# Fitting a nanobody to a Polyangium helix-turn-helix protein

The nanobody covers a mostly helical surface of a helix-turn-helix protein from Polyangium, where arginines surround a patch of nonpolar and small side chains.

Target: MSEHEKEPPSTPAVLTDEQAARVRERLERFARGTSVRIAARSLGYARRYMHAVIAGEIRPSVHFAAQVARVTRVDLAALLGLPGAAP

Starting nanobody: QVQLQESGGGLVQAGGSLRLSCAASGRTSSIPAMGWFRQAPGKEREFVAAIVMVNGDTNYADSVKGRFTISRDNAKNTVYLQMNSLKPEDTAVYYCAAFVLEDSTPKDHYWGQGTQVTVSS

Folding the sequences together gives this model.
Amino acid sequence: MSEHEKEPPSTPAVLTDEQAARVRERLERFARGTSVRIAARSLGYARRYMHAVIAGEIRPSVHFAAQVARVTRVDLAALLGLPGAAP
Amino acid sequence: QVQLQESGGGLVQAGGSLRLSCAASGRTSSIPAMGWFRQAPGKEREFVAAIVMVNGDTNYADSVKGRFTISRDNAKNTVYLQMNSLKPEDTAVYYCAAFVLEDSTPKDHYWGQGTQVTVSS
């Protein structure tokens, strides 16, 4: 059995446009407050990828969103605006 | 709802060293990054250094690279600025800053009261 025990059903497999926008906005604000270089390094992604996400050229993955939540110290469910998440 | 208290400033001769500390209190678990800014008389406040609290990644102004080191102690919610090879041009009030992200409001920094650093020839 190659299946891992999945995250709770409240975590989507693919981000909606609204969820992607939330992740992008938080990433932009973090990068502005620190730097794109620091944000990319802290998240473990290339600077080119950071710019593409911020520009809306690519949709952030759920995994990427989890890294943004961890680095910027917010609950992932709250970042994504999931039902029952504290604001 | 974050309070910042700086310490460690003072008078030092050129070439000397000082270590600044900034203790954060209040809702500190939501602070992704902290840093230092400085303001010399008649000048704009300028960035000095920042550190990401979760992993310790740092960023420095070009003017201080190689001379200043920012570090953190998450257990104490405290950041430090080790300032070596000080120059008269480093004379300024040094402000601790906590970068806080609020989804519903404009981006804010919380600021300490500042600590004076004076570097004499």
């Amino acid at each position: 059995m190659s299946e891992h025990e999945k995250e709770p059903p409240s975590t989507p497999a693919v981000l909606t446009d609204e969820q992607a926008a939330r992740v992008r906005e938080r990433l932009e604000r973090f990068a502005r407050g620190t730097s794109v270089r620091i944000a990319a390094r802290s998240l473990g992604y290339a600077r080119r990828y950071m710019h593409a996400v911020i520009a809306g050229e690519i949709r952030p993955s759920v995994h990427f969103a989890a890294q943004v939540a961890r680095v910027t110290r917010v609950d992932l469910a709250a970042l994504l605006g999931l039902p029952g998440a504290a604001p | 709802q974050v309070q910042l208290q700086e310490s460690g400033g003072g008078l030092v001769q050129a070439g000397g060293s000082l270590r600044l500390s900034c203790a954060a209190s209040g809702r500190t678990s939501s602070i992704p990054a902290m840093g230092w800014f400085r303001q010399a008389p008649g000048k704009e406040r300028e960035f000095v250094a920042a550190i990401v609290m979760v992993n310790g990644d740092t960023n420095y102004a070009d003017s201080v690279k190689g001379r200043f080191t920012i570090s953190r102690d998450n257990a104490k919610n405290t950041v430090y600025l080790q300032m070596n090879s000080l120059k008269p041009e480093d004379t300024a009030v040094y402000y601790c800053a906590a970068f806080v992200l609020e989804d519903s409001t404009p981006k804010d920094h919380y600021w300490g009261q500042g600590t004076q650093v004076t570097v004499s020839s």

The binder's CDR1 lies against target F30, T72 and R73, its CDR2 against I38, R41, S42 and V71, and its CDR3 along the helix from R26 to G33. Numbering is sequential along each chain and follows no antibody convention. All structures and binding effects here are computed, not measured.

## Variant 1: T58Y/E102D

Binder T58 grazes target I38, and binder E102 makes a backbone hydrogen bond to target R29. For predicted binding, T58Y/E102D is inconsequential, so the starting sequence remains the working design. Y58 gains a backbone bond to target R41, while binder positions 102 and 105 lose theirs to R29, perhaps an even trade.

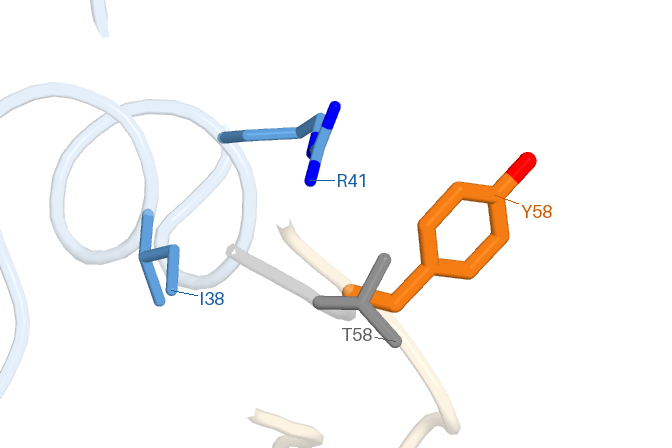
T58Y beside target I38 and R41, with the old side chain gray, the new one orange and target residues blue. In every panel, a dashed line is a polar contact in that particular model; the description keeps to bonds found in a majority of the models.

## Variant 2: V54L/N59P

In CDR2, V54 rests on target V71 and N59 on target I38. With V54L/N59P, the modelled binder appears to bind far less tightly. It finds no reliable placement, so contacts cannot explain the loss, though proline may distort the strand leaving CDR2.

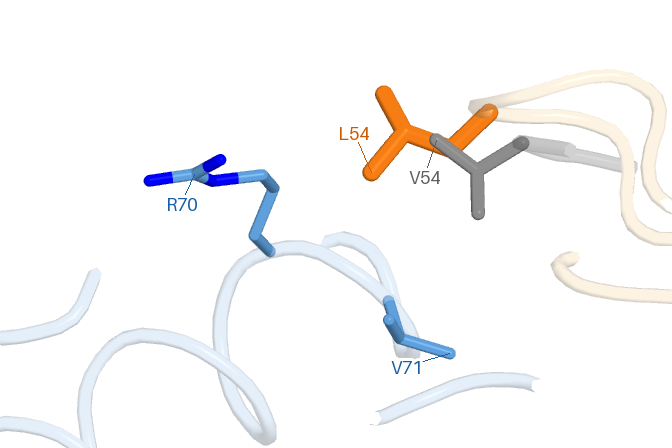
V54L beside target R70 and V71.

## Variant 3: S30R/D57I

Binder S30 brushes target R73, while binder D57 forms a salt bridge with target R41 and hydrogen bonds with S42. Following S30R/D57I, the binder is expected to bind more tightly, and both swaps enter the working design. I57 lies against R41 and S42, R30 still only brushes R73, and binder S29 loses its backbone bond there. Nonpolar contact with the arginine's stem may be worth more than an exposed salt bridge, though neither swap is tested alone.

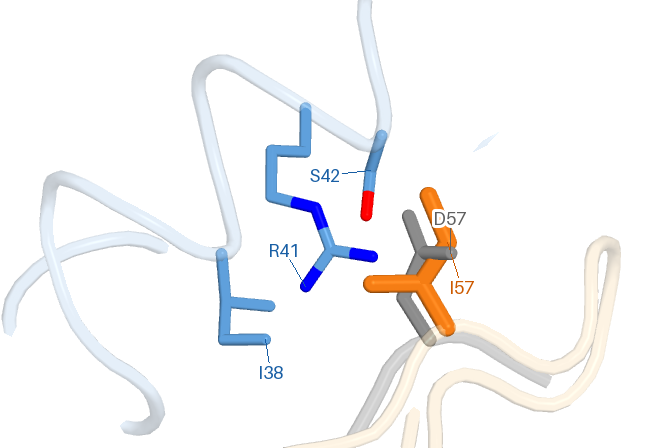
D57I among target I38, R41 and S42.

## Variant 4: I57N/E102D

Binder I57 covers target R41 and S42, and binder E102 now just reaches target R29. I57N/E102D weakens predicted binding. N57 only skims the target, binder T105 loses its bond to R29, and binder K65 comes near the like-charged target R37. Since E102D was tolerated in variant 1, lost isoleucine packing is the likelier cause.

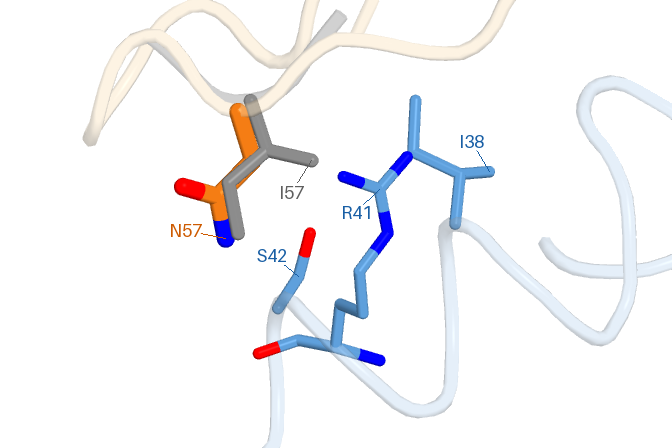
I57N among target I38, R41 and S42.

## Variant 5: A33G/P106N

Binder A33 and P106 make glancing contact with target T34 and R29, respectively. The prediction for A33G/P106N is impaired binding. Neither new residue keeps a steady contact, and binder T58 loses a backbone bond to target R41, although binder D108 gains a salt bridge with target R32. Both swaps add backbone freedom, which may loosen the loops.

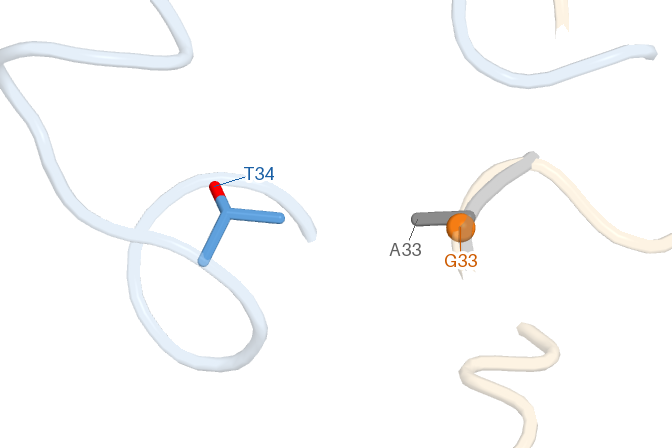
A33G near target T34.

## Variant 6: S29F/V54L

Binder S29 lightly touches target R73, and binder V54 sits on target V71. For computed binding, S29F/V54L is harmful. F29 finds no lasting partner, L54 spreads across target R70 and V71, and binder F99 comes off target F30. The added bulk may shift the binder. L54 is compatible with docking here, which casts suspicion on the proline in variant 2.

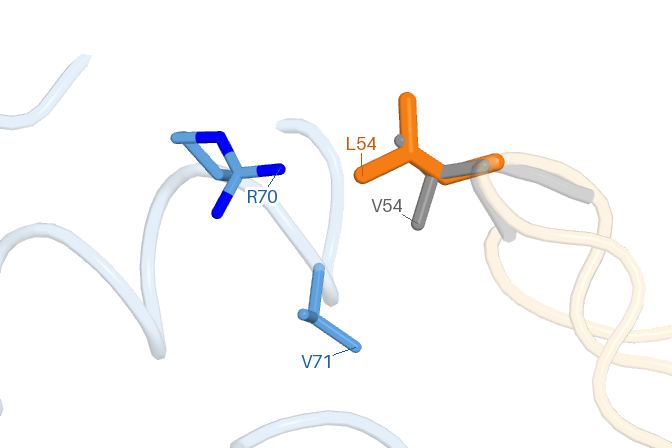
V54L with target R70 and V71.

## Variant 7: F99D/L101R

In CDR3, F99 covers target F30, G33 and T34, while L101 nestles among target R26, R29, F30 and T72. With F99D/L101R, the binder is predicted to bind far less tightly. No convincing pose emerges, plausibly because two charges are costly to bury against the ring of F30.

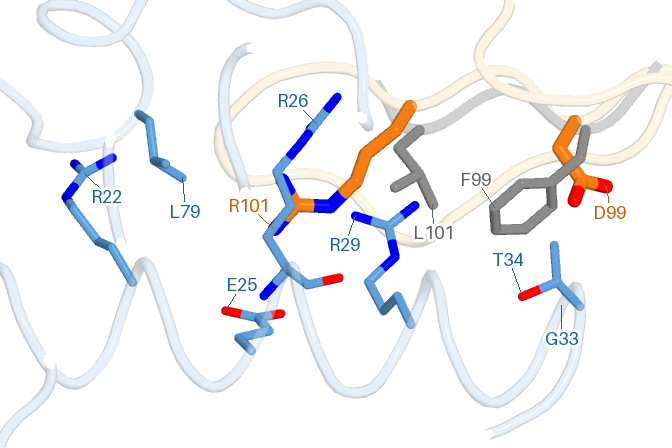
F99D/L101R laid onto the earlier design's pose, near target residues including R26, R29, G33 and T34.

## Variant 8: F99H/D108L

Binder F99 lies over target F30, G33 and T34, and binder D108 pairs with the charge of target R29. Following F99H/D108L, the binder is expected to hold more tightly, and both swaps are kept. H99 preserves the packing and adds a hydrogen bond to the R29 backbone, while L108 settles on target R32 and G33. Either could account for the gain; as at position 57, packing replaces a salt bridge.

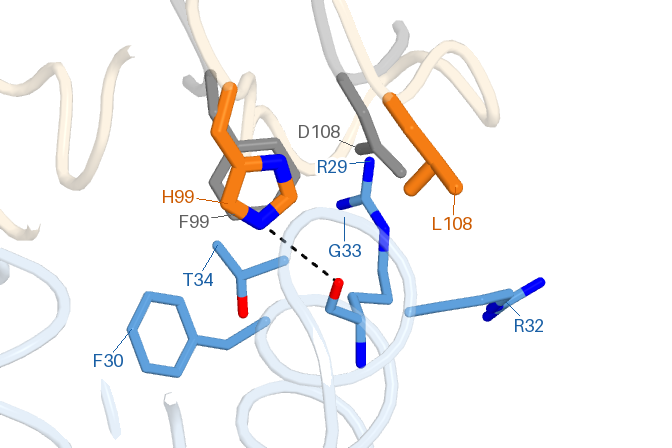
F99H/D108L against target R29, F30, R32, G33 and T34.

## Variant 9: R30H/A33P

Binder R30 now hydrogen-bonds to the backbone of target P87, and binder A33 grazes target F30 and T34. R30H/A33P greatly weakens predicted binding. Without a dependable pose, the cause is uncertain. Proline may strain the end of CDR1, where glycine also featured in a losing pair.

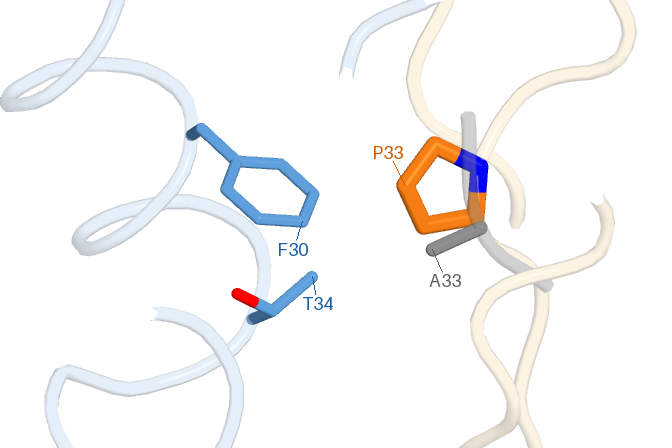
A33P laid onto the earlier design's pose, beside target F30 and T34.

## Variant 10: N55S/D103Y

Binder N55 hydrogen-bonds to the backbone of target S42, and binder D103 skims target R26 and R29. Modelling N55S/D103Y gives severely impaired binding. There is no trustworthy placement to inspect. Serine may be too short for that bond, and tyrosine trades a complementary charge for bulk.

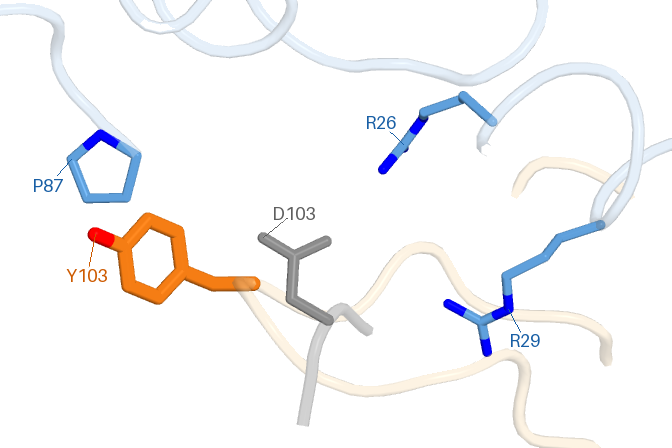
D103Y laid onto the earlier design's pose, near target R26, R29 and P87.

## Variant 11: I31W/K107E

Binder I31 and K107 make backbone hydrogen bonds to target R73 and R29, respectively. For predicted binding, I31W/K107E is very harmful. E107 keeps its bond, but W31 scarcely reaches R73. Binder V52 gains contact with target F30, yet binder R30, H99 and E102 lose their holds on target P87, T34 and R29. The large indole may unseat CDR1.

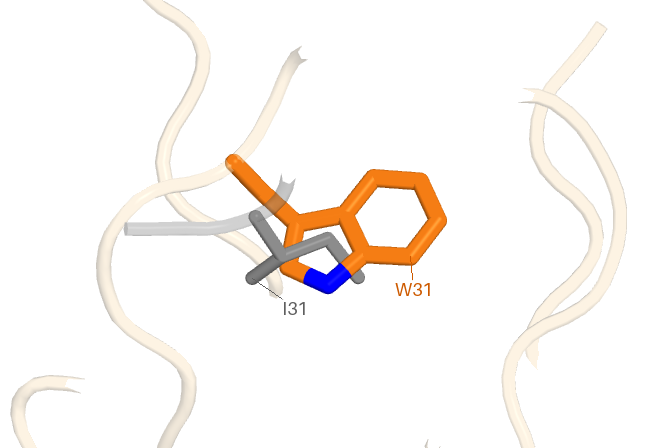
I31W, with no target residue close enough to draw.

## Variant 12: P32R/A50N

Binder P32 tucks against target F30 and T72, and binder A50 brushes target I38. With P32R/A50N, the modelled binder appears to bind much less tightly. It docks differently: its R32 forms a salt bridge with target E57, and both new residues contact target A55. Arginine probably fits poorly in the proline's niche.

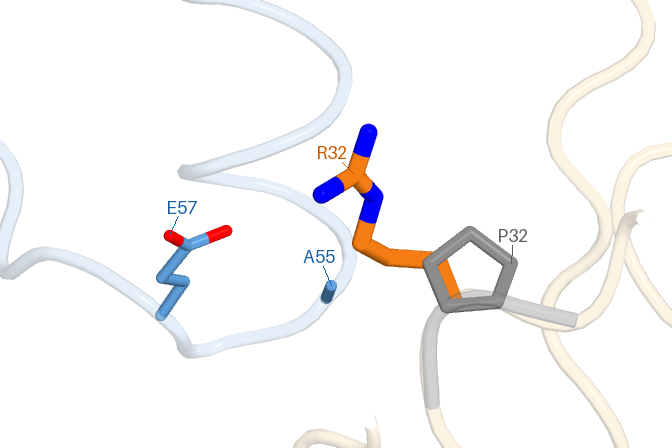
P32R near target A55 and E57, with the old binder laid onto the new pose.

## Variant 13: L101Y/E102R

Binder L101 fits among target R26, R29, F30 and T72, and binder E102 makes a backbone bond to R29. Following L101Y/E102R, binding is expected to be far weaker. Y101 retains packing only with the arginines, R102 loses the bond, and binder H99 loses its R29 bond and its contact with target T34. Tyrosine may be too large, and R102 brings positive charge to an already positive surface.

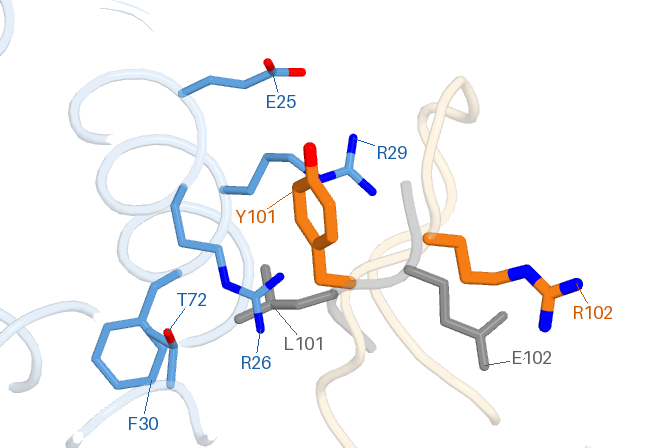
L101Y/E102R among target E25, R26, R29, F30 and T72.

## Variant 14: T28K/P32F

Binder T28 just reaches target R73, while binder P32 rests on target F30 and T72. T28K/P32F sharply weakens computed binding. The binder has no well-defined placement. Alongside variant 12, this suggests that position 32 needs proline's compactness or rigidity, though lysine near R73 could also hurt.

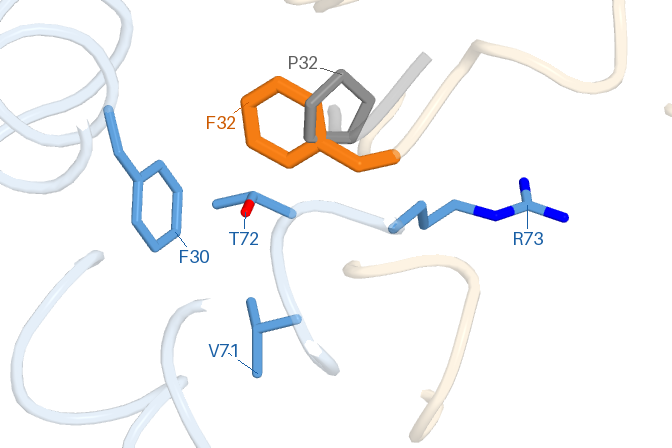
P32F beside target F30, V71, T72 and R73.

## Variant 15: H99L/T105S

Binder H99 covers target F30, G33 and T34, and both it and binder T105 hydrogen-bond with target R29. The prediction for H99L/T105S is improved binding, making this the working design. S105 keeps its backbone bond. L99 holds F30 and G33 but gives up T34 and the hydrogen bond, and binder L108 leaves G33. The contacts do not explain the gain; leucine may simply be easier to bury.

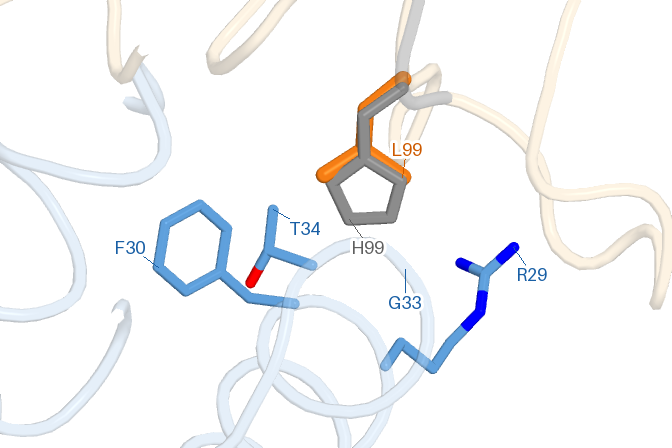
H99L against target R29, F30, G33 and T34.

## Variant 16: D103G/L108P

Binder D103 now makes a backbone bond to target R29, and binder L108 lies along target R29 and R32. For predicted binding, D103G/L108P is harmful. G103 keeps the bond, but P108 only grazes R29, and binder S29, L101 and S105 lose backbone bonds to the target. Glycine and proline together probably reshape CDR3.

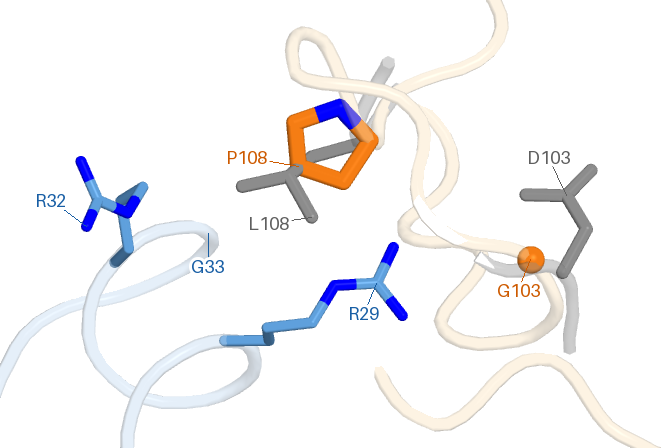
D103G/L108P near target R29, R32 and G33.

## What the target wants

The best design is variant 15, carrying S30R/D57I/F99L/T105S/D108L relative to the start. It is predicted to bind far better than the starting nanobody, with moderate confidence in the modelled interface.

Final nanobody: QVQLQESGGGLVQAGGSLRLSCAASGRTSRIPAMGWFRQAPGKEREFVAAIVMVNGITNYADSVKGRFTISRDNAKNTVYLQMNSLKPEDTAVYYCAALVLEDSSPKLHYWGQGTQVTVSS

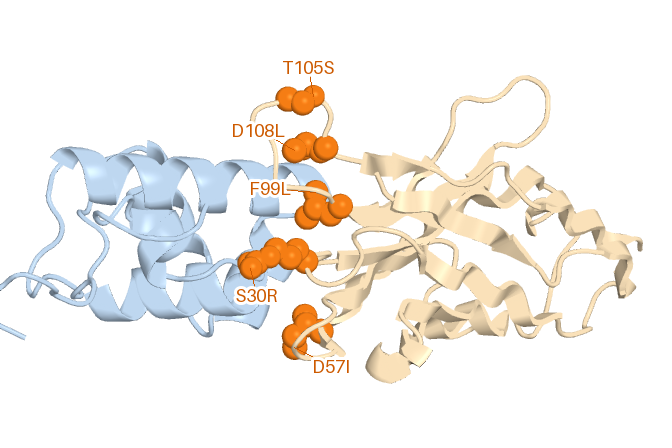
The final complex, with the target pale blue, the binder pale orange and side chains that differ from the start as orange spheres.

The predictions favor a compact nonpolar core around target F30, built from binder P32, L99 and L101. Beside it, binder V54 rests on target V71 and binder N59 on target I38. At the rim, they favor aliphatic side chains over aspartates, with binder I57 against target R41 and binder L108 against target R29 and R32, although binder E102 does form a salt bridge with target R26.

They also favor preserving the loop shapes that support backbone hydrogen bonds: binder S29 and I31 to target R73, binder T58 to target R41, and binder L101, D103 and S105 to target R29. Because the swaps come in pairs, individual preferences remain inferences. The changes to avoid appear to be charge at binder positions 99 and 101, extra bulk at 31, 32, 54 and 101, and new prolines or glycines in the binding loops.